# Nanobody variants against an anti-sigma-factor antagonist

The target is an anti-sigma-factor antagonist from Desulfonatronovibrionaceae.

Target sequence: MQGEENQLVLKIDQNIVSANAKEIKEKLKESIPQESGTLVVDLGQVDQVDSIGVGVLIATFNSLKKEGKGFKLVNVDDNLYNLFQVMRLNKHFEIEGKN

Starting nanobody sequence: EVQLLESGGGEVQPGGSLRLSCAASGFTISDYVMSWYRQAPGKQREWVSTIFVGGVTDYAESVKGRFTISRDNAKNTLYLQMSSLRAEDTAVYYCAAYGLYPSRINPGNNDVKEYWGQGTLVTVKP

A model of the two together, with the target as the first chain:
């Protein structure tokens, strides 16, 4: 049960695209748990992620992995879920679709 | 017109090295997620490696430490440096590009533009 206390949830309220990639990257960086734990990124309000946006998500995962921290995406709509599977992101970190 | 053209395949002895190239035209590779896939005879096509926008790389476990994906943006060319080759690496190797864009038909959705090369054969002798 201890893993549930080590999750930090960040809700993204805009699409993750080239025009805002720097802003989103900074938000993700600021939300990295200071101690061991998992960053949970809520994509429930995100409809679009372009190629640069995927790069931001991967860079965040790699940064967390180097520190022994977890990375998880939740509330991913069907379109984005299928996209992430084609790119094989689901082989590296947990991706949960919307219920 | 978008084209991906692989080259550099050939026959090699076990333990040898090859560098595959994928010359791209019609788009700028640094804006795309670029991947290598391979297909051995009678097998399903299998993912090998990806380089993401921004330069982050990832590899299938079977090739980690032996293969290196890279790109030369000035030449618009993707590379796969293969070393310590084994018989199980024998396959046709394909270059792929994935571009993700807002849908022009369904605003708020994503379109995936997916491009594939014709492949280059790598044969590692027994």
């Amino acid at each position: 049960m201890q893993g549930e206390e080590n999750q930090l949830v960040l809700k993204i309220d805009q699409n993750i695209v080239s025009a805002n990639a720097k802003e989103i990257k900074e938000k993700l960086k600021e939300s990295i748990p200071q101690e061991s734990g998992t960053l949970v990124v809520d994509l429930g309000q995100v409809d679009q992620v372009d190629s640069i946006g995927v790069g931001v998500l991967i860079a965040t995962f790699n940064s967390l992995k180097k520190e022994g921290k977890g990375f998880k995406l939740v509330n991913v709509d069907d379109n984005l879920y299928n996209l992430f599977q084609v790119m094989r992101l689901n082989k590296h970190f947990e991706i949960e679709g919307k219920n | 017109e978008v084209q991906l053209l692989e080259s550099g395949g050939g026959e090699v002895q076990p333990g040898g090295s090859l560098r595959l190239s994928c010359a791209a035209s019609g788009f700028t590779i640094s804006d795309y997620v670029m991947s290598w896939y391979r297909q051995a005879p009678g097998k399903q096509r299998e993912w090998v490696s990806t380089i993401f926008v921004g330069g982050v790389t990832d590899y299938a476990e079977s090739v980690k430490g032996r293969f290196t994906i890279s790109r030369d943006n000035a030449k618009n060319t993707l590379y796969l440096q293969m070393s310590s080759l084994r018989a199980e690496d024998t396959a046709v190797y394909y270059c792929a590009a994935y571009g993700l864009y807002p849908s022009r038909i369904n605003p708020g959705n994503n379109d995936v533009k997916e491009y594939w090369g014709q492949g280059t054969l790598v044969t590692v002798k027994p």

Every structure here is a prediction, and every binding outcome is inferred from those predictions rather than measured.

## Variant 1: V56→Q

The binder's V56, in CDR2, rests against target I58 and A59. With glutamine there, computed binding goes down, and the starting design is kept. The variant has no reliable bound pose, but a longer, polar side chain probably suits this nonpolar helix surface poorly.

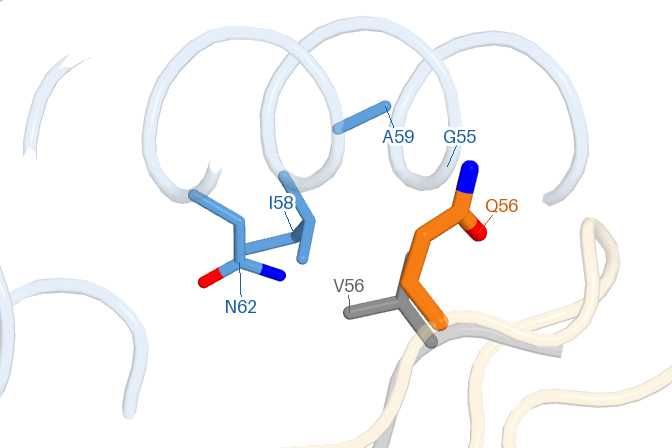
V56→Q, with the old side chain in gray, the new one in orange and target G55, I58, A59 and N62 in blue. In every panel, a dashed line is a polar contact in that particular model; a bond that most other predictions lack is treated as absent in the text.

## Variant 2: N110→T

N110 in CDR3 touches target Q48 and hydrogen-bonds to N79 and to the backbone of D47 and V49. Threonine comes out ahead in the prediction and is carried forward. It keeps the bond to target V49 and its own backbone bond to N79, and now reaches L83. Binder L100 loses a bond to target S51, and binder P102 leaves Q48. A compact fit against L83 may outweigh the lost hydrogen bonds.

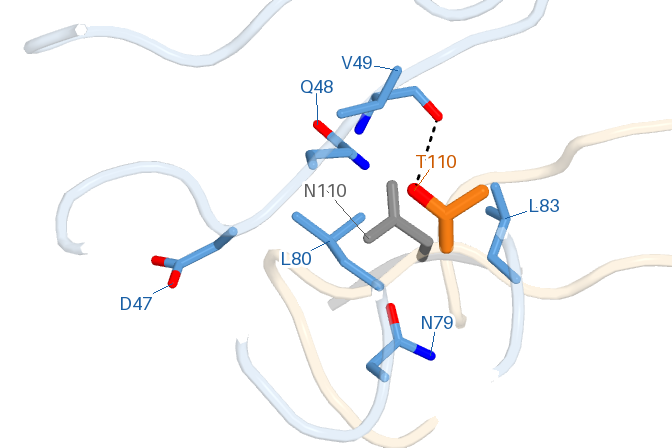
N110→T among target D47, Q48, V49, N79 and L83.

## Variant 3: V33→H

V33 in CDR1 sits against target M87. Histidine sends computed binding sharply down, so valine stays. No dependable pose emerges; the larger, polar ring may not fit beside the methionine.

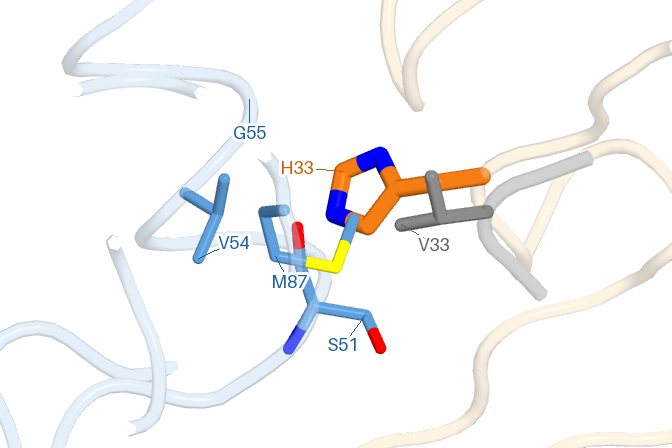
V33→H near target S51, V54, G55 and M87.

## Variant 4: T110→I

Binder T110 hydrogen-bonds to target V49 and N79 and touches L83. Isoleucine comes out far behind in the prediction and is dropped. Its pose is uncertain. Isoleucine is branched like threonine but bulkier and without a hydroxyl, which suggests that this site needs a small partner for the target's V49 backbone.

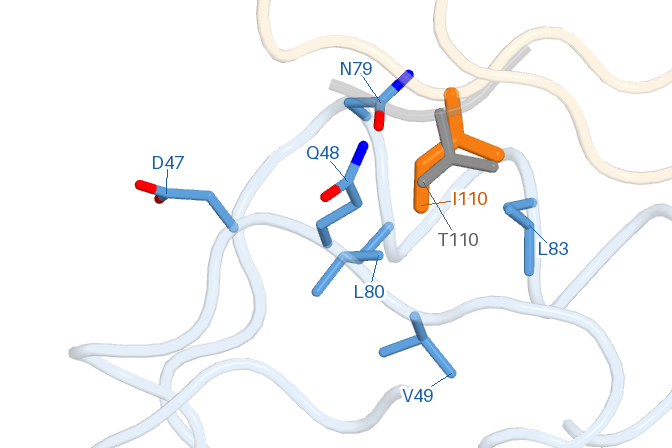
T110→I, laid onto the earlier design's pose, near target V49, N79 and L83.

## Variant 5: F52→R/G108→Y

F52 in CDR2 covers target V54, I58 and L89, while G108 in CDR3 only grazes D47 and Q48. Computed binding goes down steeply, and neither edit is kept. The complex cannot be placed with confidence. A charge on the hydrophobic patch is a plausible cause, though the bulky tyrosine may also contribute.

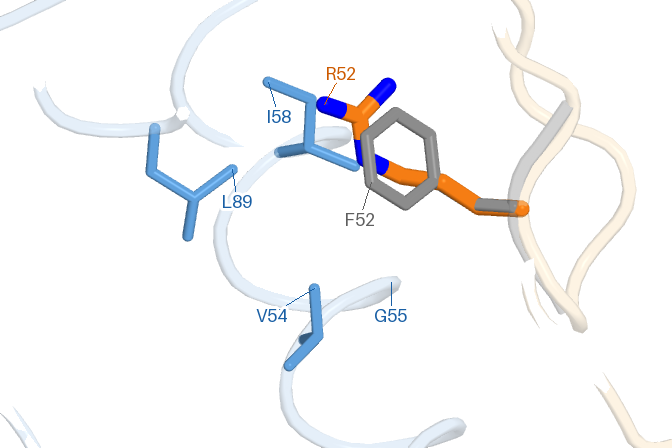
F52→R, superimposed on the earlier design's pose, with target V54, G55, I58 and L89.

## Variant 6: L100→M/T110→N

L100 in CDR3 lies against target D50, L83 and M87. The second edit returns binder T110, which contacts target V49, N79 and L83, to asparagine. The pair comes out behind in the prediction and is set aside. M100 adds target V49, F84 and backbone bonds to S51, and N110 recovers its earlier bonds, but binder F52 loses target V54. The added contacts do not explain the result; undoing the threonine edit could be enough.

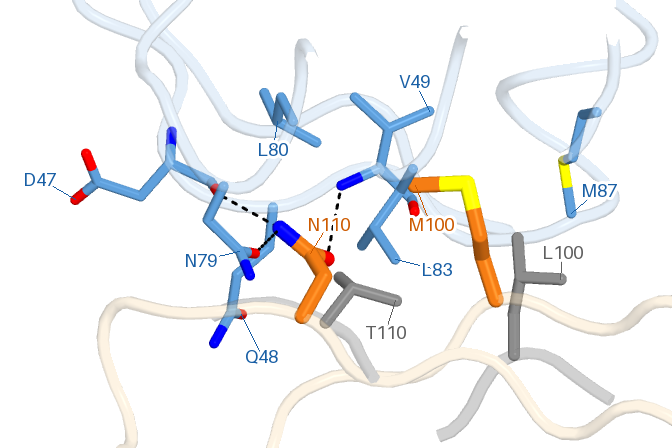
L100→M/T110→N with target D47, Q48, V49, N79, L83 and M87.

## Variant 7: D31→Y/G108→N

D31 in CDR1 only brushes target S51, and binder G108 scarcely reaches target D47 and Q48. Computed binding goes up, and both edits join the best design so far. N108 now rests on target D47, while Y31 remains marginal at S51. Either the new contact or the removal of a negative charge near the target's acidic loop could be responsible.

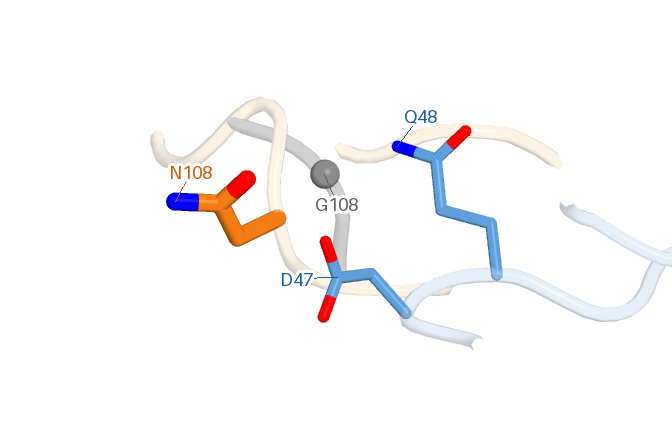
G108→N beside target D47 and Q48.

## Variant 8: Y98→L/T110→D

Y98 in CDR3 leans on target V86 and M87, and binder T110 links target V49, N79 and L83. The variant falls far behind in the prediction and is discarded. It yields no trustworthy pose. Leucine may cover the helix less well than an aromatic ring, and aspartate would bring a like charge close to target D47.

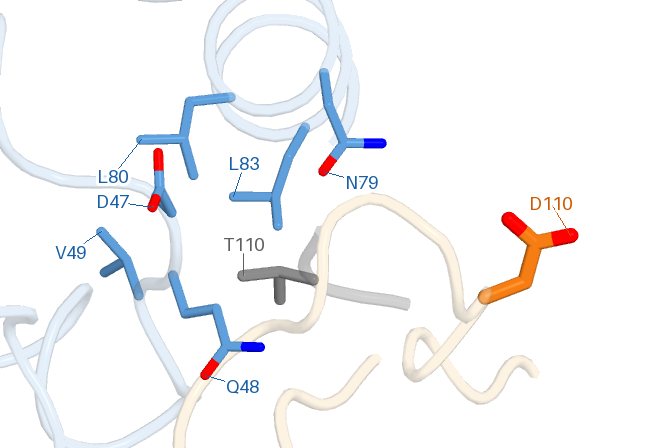
T110→D, placed on the earlier design's pose, near target D47, V49, N79 and L83.

## Variant 9: V33→I/N109→I

Binder V33 touches target M87, while N109 in CDR3 rests on target N79 and bonds through its backbone to Q48. Computed binding is about level, so the best design so far stands. I33 adds target V54, I109 keeps N79 without the Q48 bond, and binder Y98 loses M87. These gains and losses may cancel.

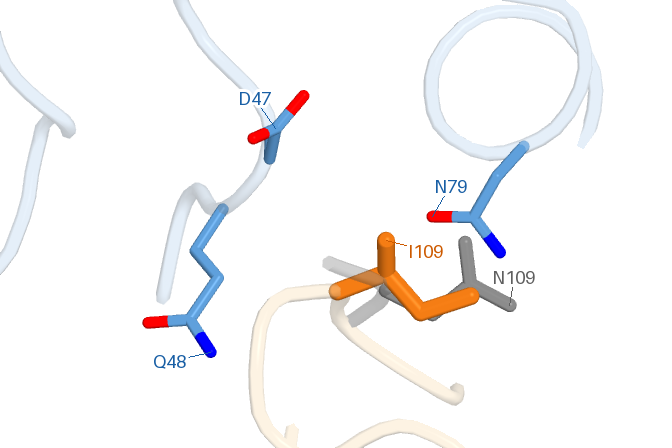
N109→I with target D47, Q48 and N79.

## Variant 10: N108→R/N109→R

Binder N108 contacts target D47, and its neighbor N109 contacts Q48 and N79. The double arginine comes out ahead in the prediction and is carried forward. R108 forms a salt bridge with target D47, while R109 lies against N79 without the Q48 bond. Charge pairing is a likely reason, although neither edit is tested alone.

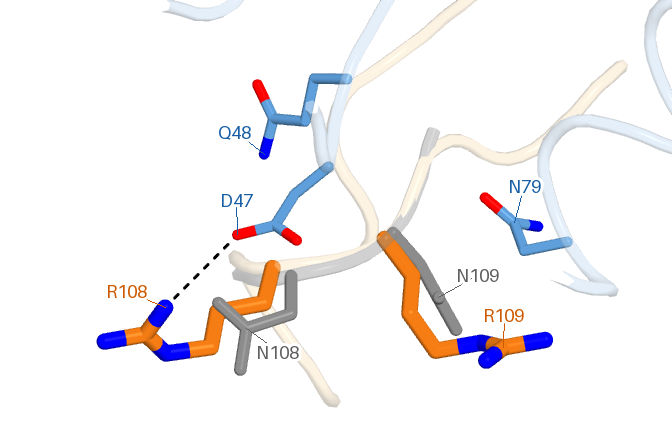
N108→R/N109→R beside target D47, Q48 and N79.

## Variant 11: Y32→I/L100→S

Y32 in CDR1 hardly reaches target S51, whereas binder L100 fits against target D50, L83 and M87. Computed binding goes down, and both edits are dropped. I32 remains peripheral. S100 keeps target D50 and bonds to the V49 backbone but gives up L83 and M87. That hydrophobic loss probably matters more than the new contacts of binder V112 and E114 with target V86.

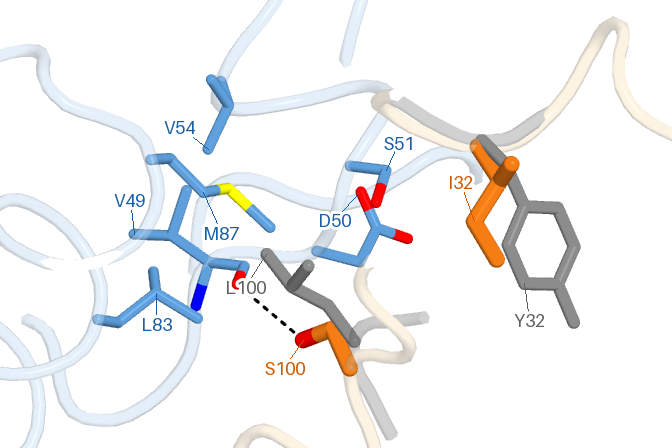
Y32→I/L100→S with target V49, D50, S51, L83 and M87.

## Variant 12: R109→G

Binder R109 lies along target N79. Glycine puts the variant far behind in the prediction, so arginine stays. Backbone bonds form to target Q48 and S51, but the N79 contact at this position disappears, as does the packing of binder V112 on L83 and of binder D58 on H92. Glycine may both remove useful surface and loosen CDR3.

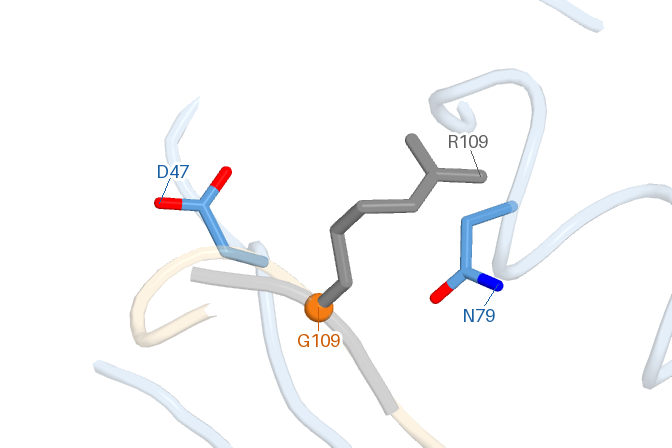
R109→G near target D47 and N79.

## Variant 13: V53→L/P102→Q

V53 in CDR2 nestles against target S51 and I52, and P102 in CDR3 just skims Q48. Computed binding drops a long way, and the pair is not kept. Q102 gains target V17 and a hydrogen bond to Q48, but L53 makes only glancing contacts and binder V56 loses target I58. Leucine may unseat CDR2, though losing proline's rigidity could also hurt.

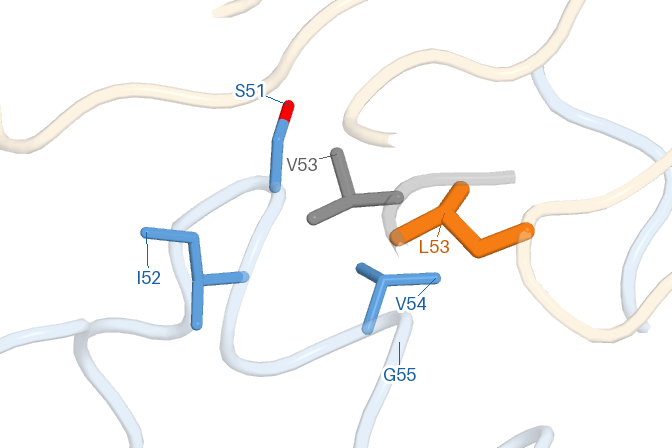
V53→L with target S51, I52, V54 and G55.

## Variant 14: D58→S/L100→N

D58 in CDR2 touches and hydrogen-bonds to target H92, while binder L100 meets target D50, L83 and M87. This combination comes out far behind in the prediction and is rejected. Without a reliable pose, the cause is uncertain. Serine may be too short to reach H92, and asparagine too polar for L83 and M87.

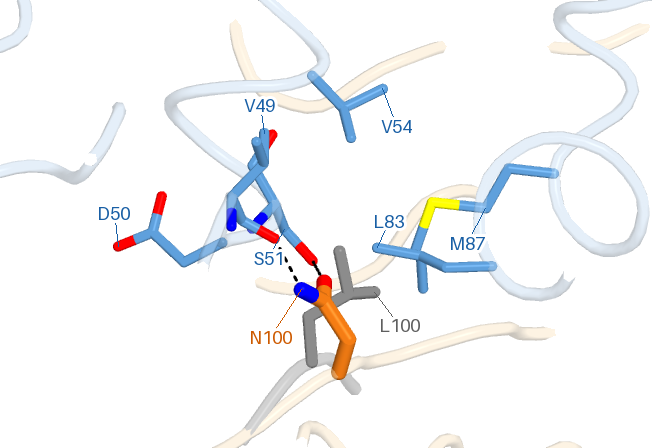
L100→N among target D50, S51, L83 and M87.

## Variant 15: L100→S

Serine now replaces binder L100, the partner of target D50, L83 and M87, with no accompanying edit. Computed binding goes down, and leucine is retained. S100 still touches D50 and L83 and adds hydrogen bonds with target S51, but misses M87. The polar bonds apparently do not make up for the nonpolar bulk.

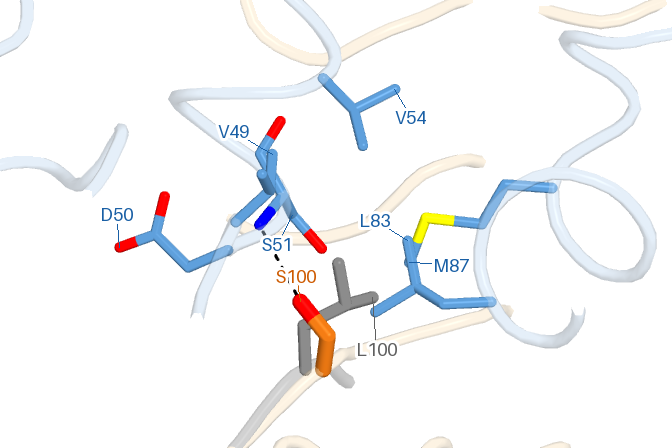
L100→S with target D50, S51, L83 and M87.

## Variant 16: I29→F

I29 in CDR1 has no lasting contact with the target. With phenylalanine, computed binding goes up by a large margin, making this the best design so far. F29 makes no steady contact either, but binder Y31 now meets target I52, and binder L100 gains backbone hydrogen bonding with S51. The effect appears indirect: the ring may fill space within the nanobody and position the neighboring loops.

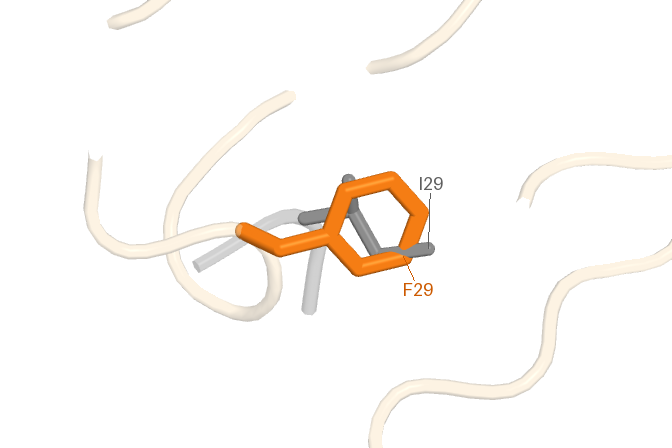
I29→F, with no target residue close enough to be drawn.

## Variant 17: R109→A/T110→L

Binder R109 touches target N79 and now bonds through its backbone to Q48, while binder T110 engages target V49, N79 and L83. The prediction places the variant far behind, and neither edit is kept. A109 retains only the Q48 bond. L110 touches target Q48 and V49 without threonine's hydrogen bonds, and binder V112 leaves L83. Both edits plausibly weaken the modelled grip of CDR3, as in variants 4 and 12.

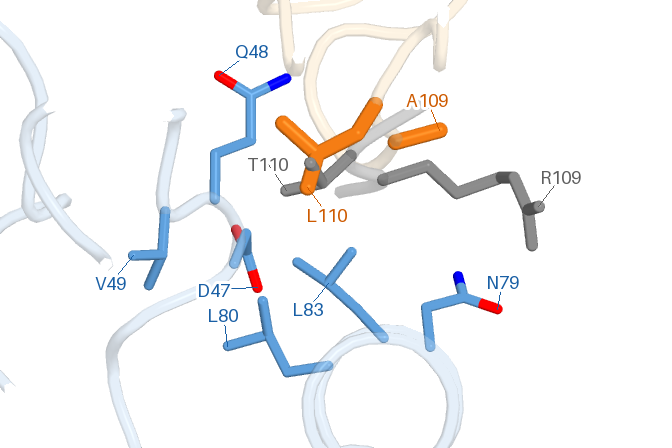
R109→A/T110→L near target Q48, V49, N79 and L83.

## Variant 18: L100→S with F29 present

Binder L100 now combines backbone bonds to target S51 with its contacts on D50, L83 and M87. Serine again comes out behind in the prediction, so leucine stays. S100 keeps the S51 bonds and adds one to target V49, but both it and binder Y98 lose M87. Every serine variant at this position gives up M87, pointing to that contact as the likely cost.

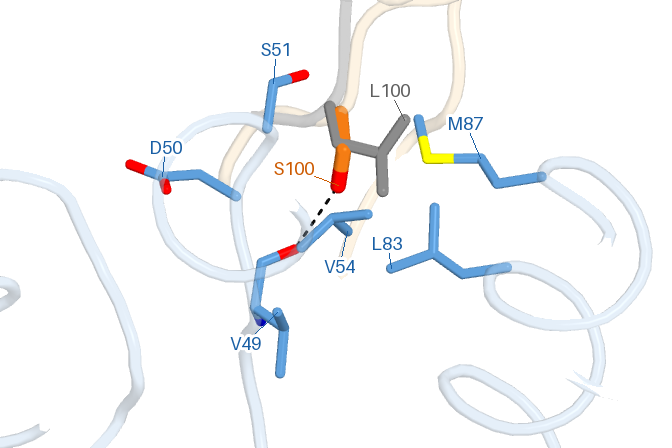
L100→S beside target V49, D50, S51, L83 and M87.

## Variant 19: R108→K

Binder R108 rests against target D47. Lysine leaves computed binding essentially unchanged, and arginine is kept. K108 also touches D47, and binder S103 gains a backbone bond to target Q48. Either long, positive side chain seems to serve here.

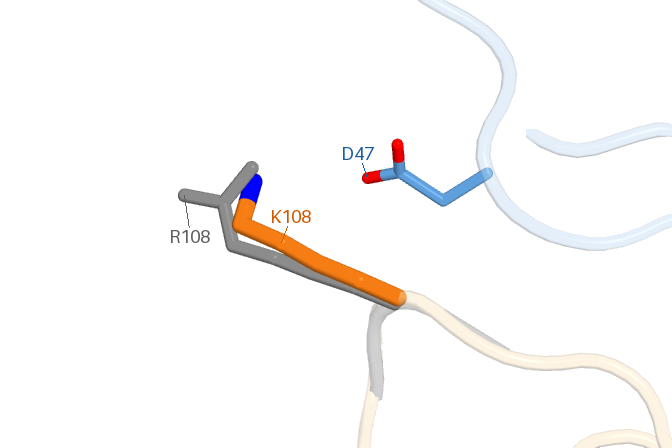
R108→K next to target D47.

## The best design overall

Variant 16 is the best overall, carrying I29→F/D31→Y/G108→R/N109→R/N110→T. It comes out far ahead of the start in the prediction, with a confidently modelled interface.

Final sequence: EVQLLESGGGEVQPGGSLRLSCAASGFTFSYYVMSWYRQAPGKQREWVSTIFVGGVTDYAESVKGRFTISRDNAKNTLYLQMSSLRAEDTAVYYCAAYGLYPSRINPRRTDVKEYWGQGTLVTVKP

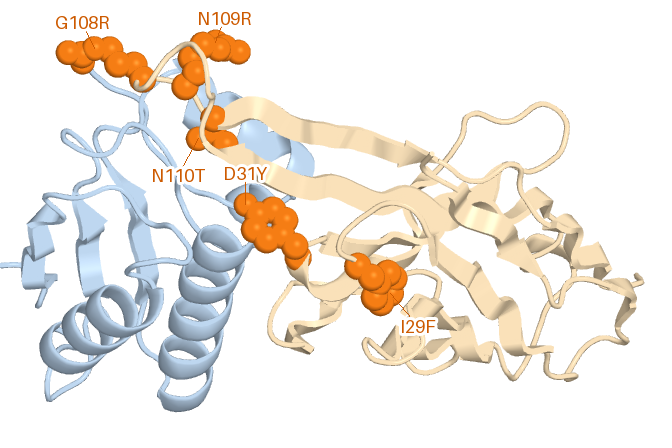
The final complex, with the target in pale blue, the binder in pale orange and the side chains that differ from the start as orange spheres.

## What this target wants from a binder

The predictions favor closely fitted nonpolar side chains over the target's helices. Binder V33, Y98, L100 and V112 cover target L83, V86 and M87, while binder F52, V53 and V56 cover target I52, V54, I58, A59 and nearby L89. Alongside them, binder W47 meets target R88, and binder D58 hydrogen-bonds to H92.

Along the target's D47 to S51 stretch and N79, the preference is more polar. It favors threonine at binder position 110, a side chain at 109 large enough to reach N79, and probably a positive residue at 108 facing D47. In CDR1, phenylalanine is strongly favored at 29, apparently as internal support, while Y31 ends up against target D50, S51 and I52.

The predictions argue against polar replacements at binder positions 33, 56 and 100, glycine at 109 and larger hydrophobic residues at 110. Arginine at 52, leucine at 53 or 98, serine at 58 and aspartate at 110 are also suspect, though each appears only in a paired edit. Extra hydrogen bonds are generally not favored when they come at the expense of hydrophobic packing.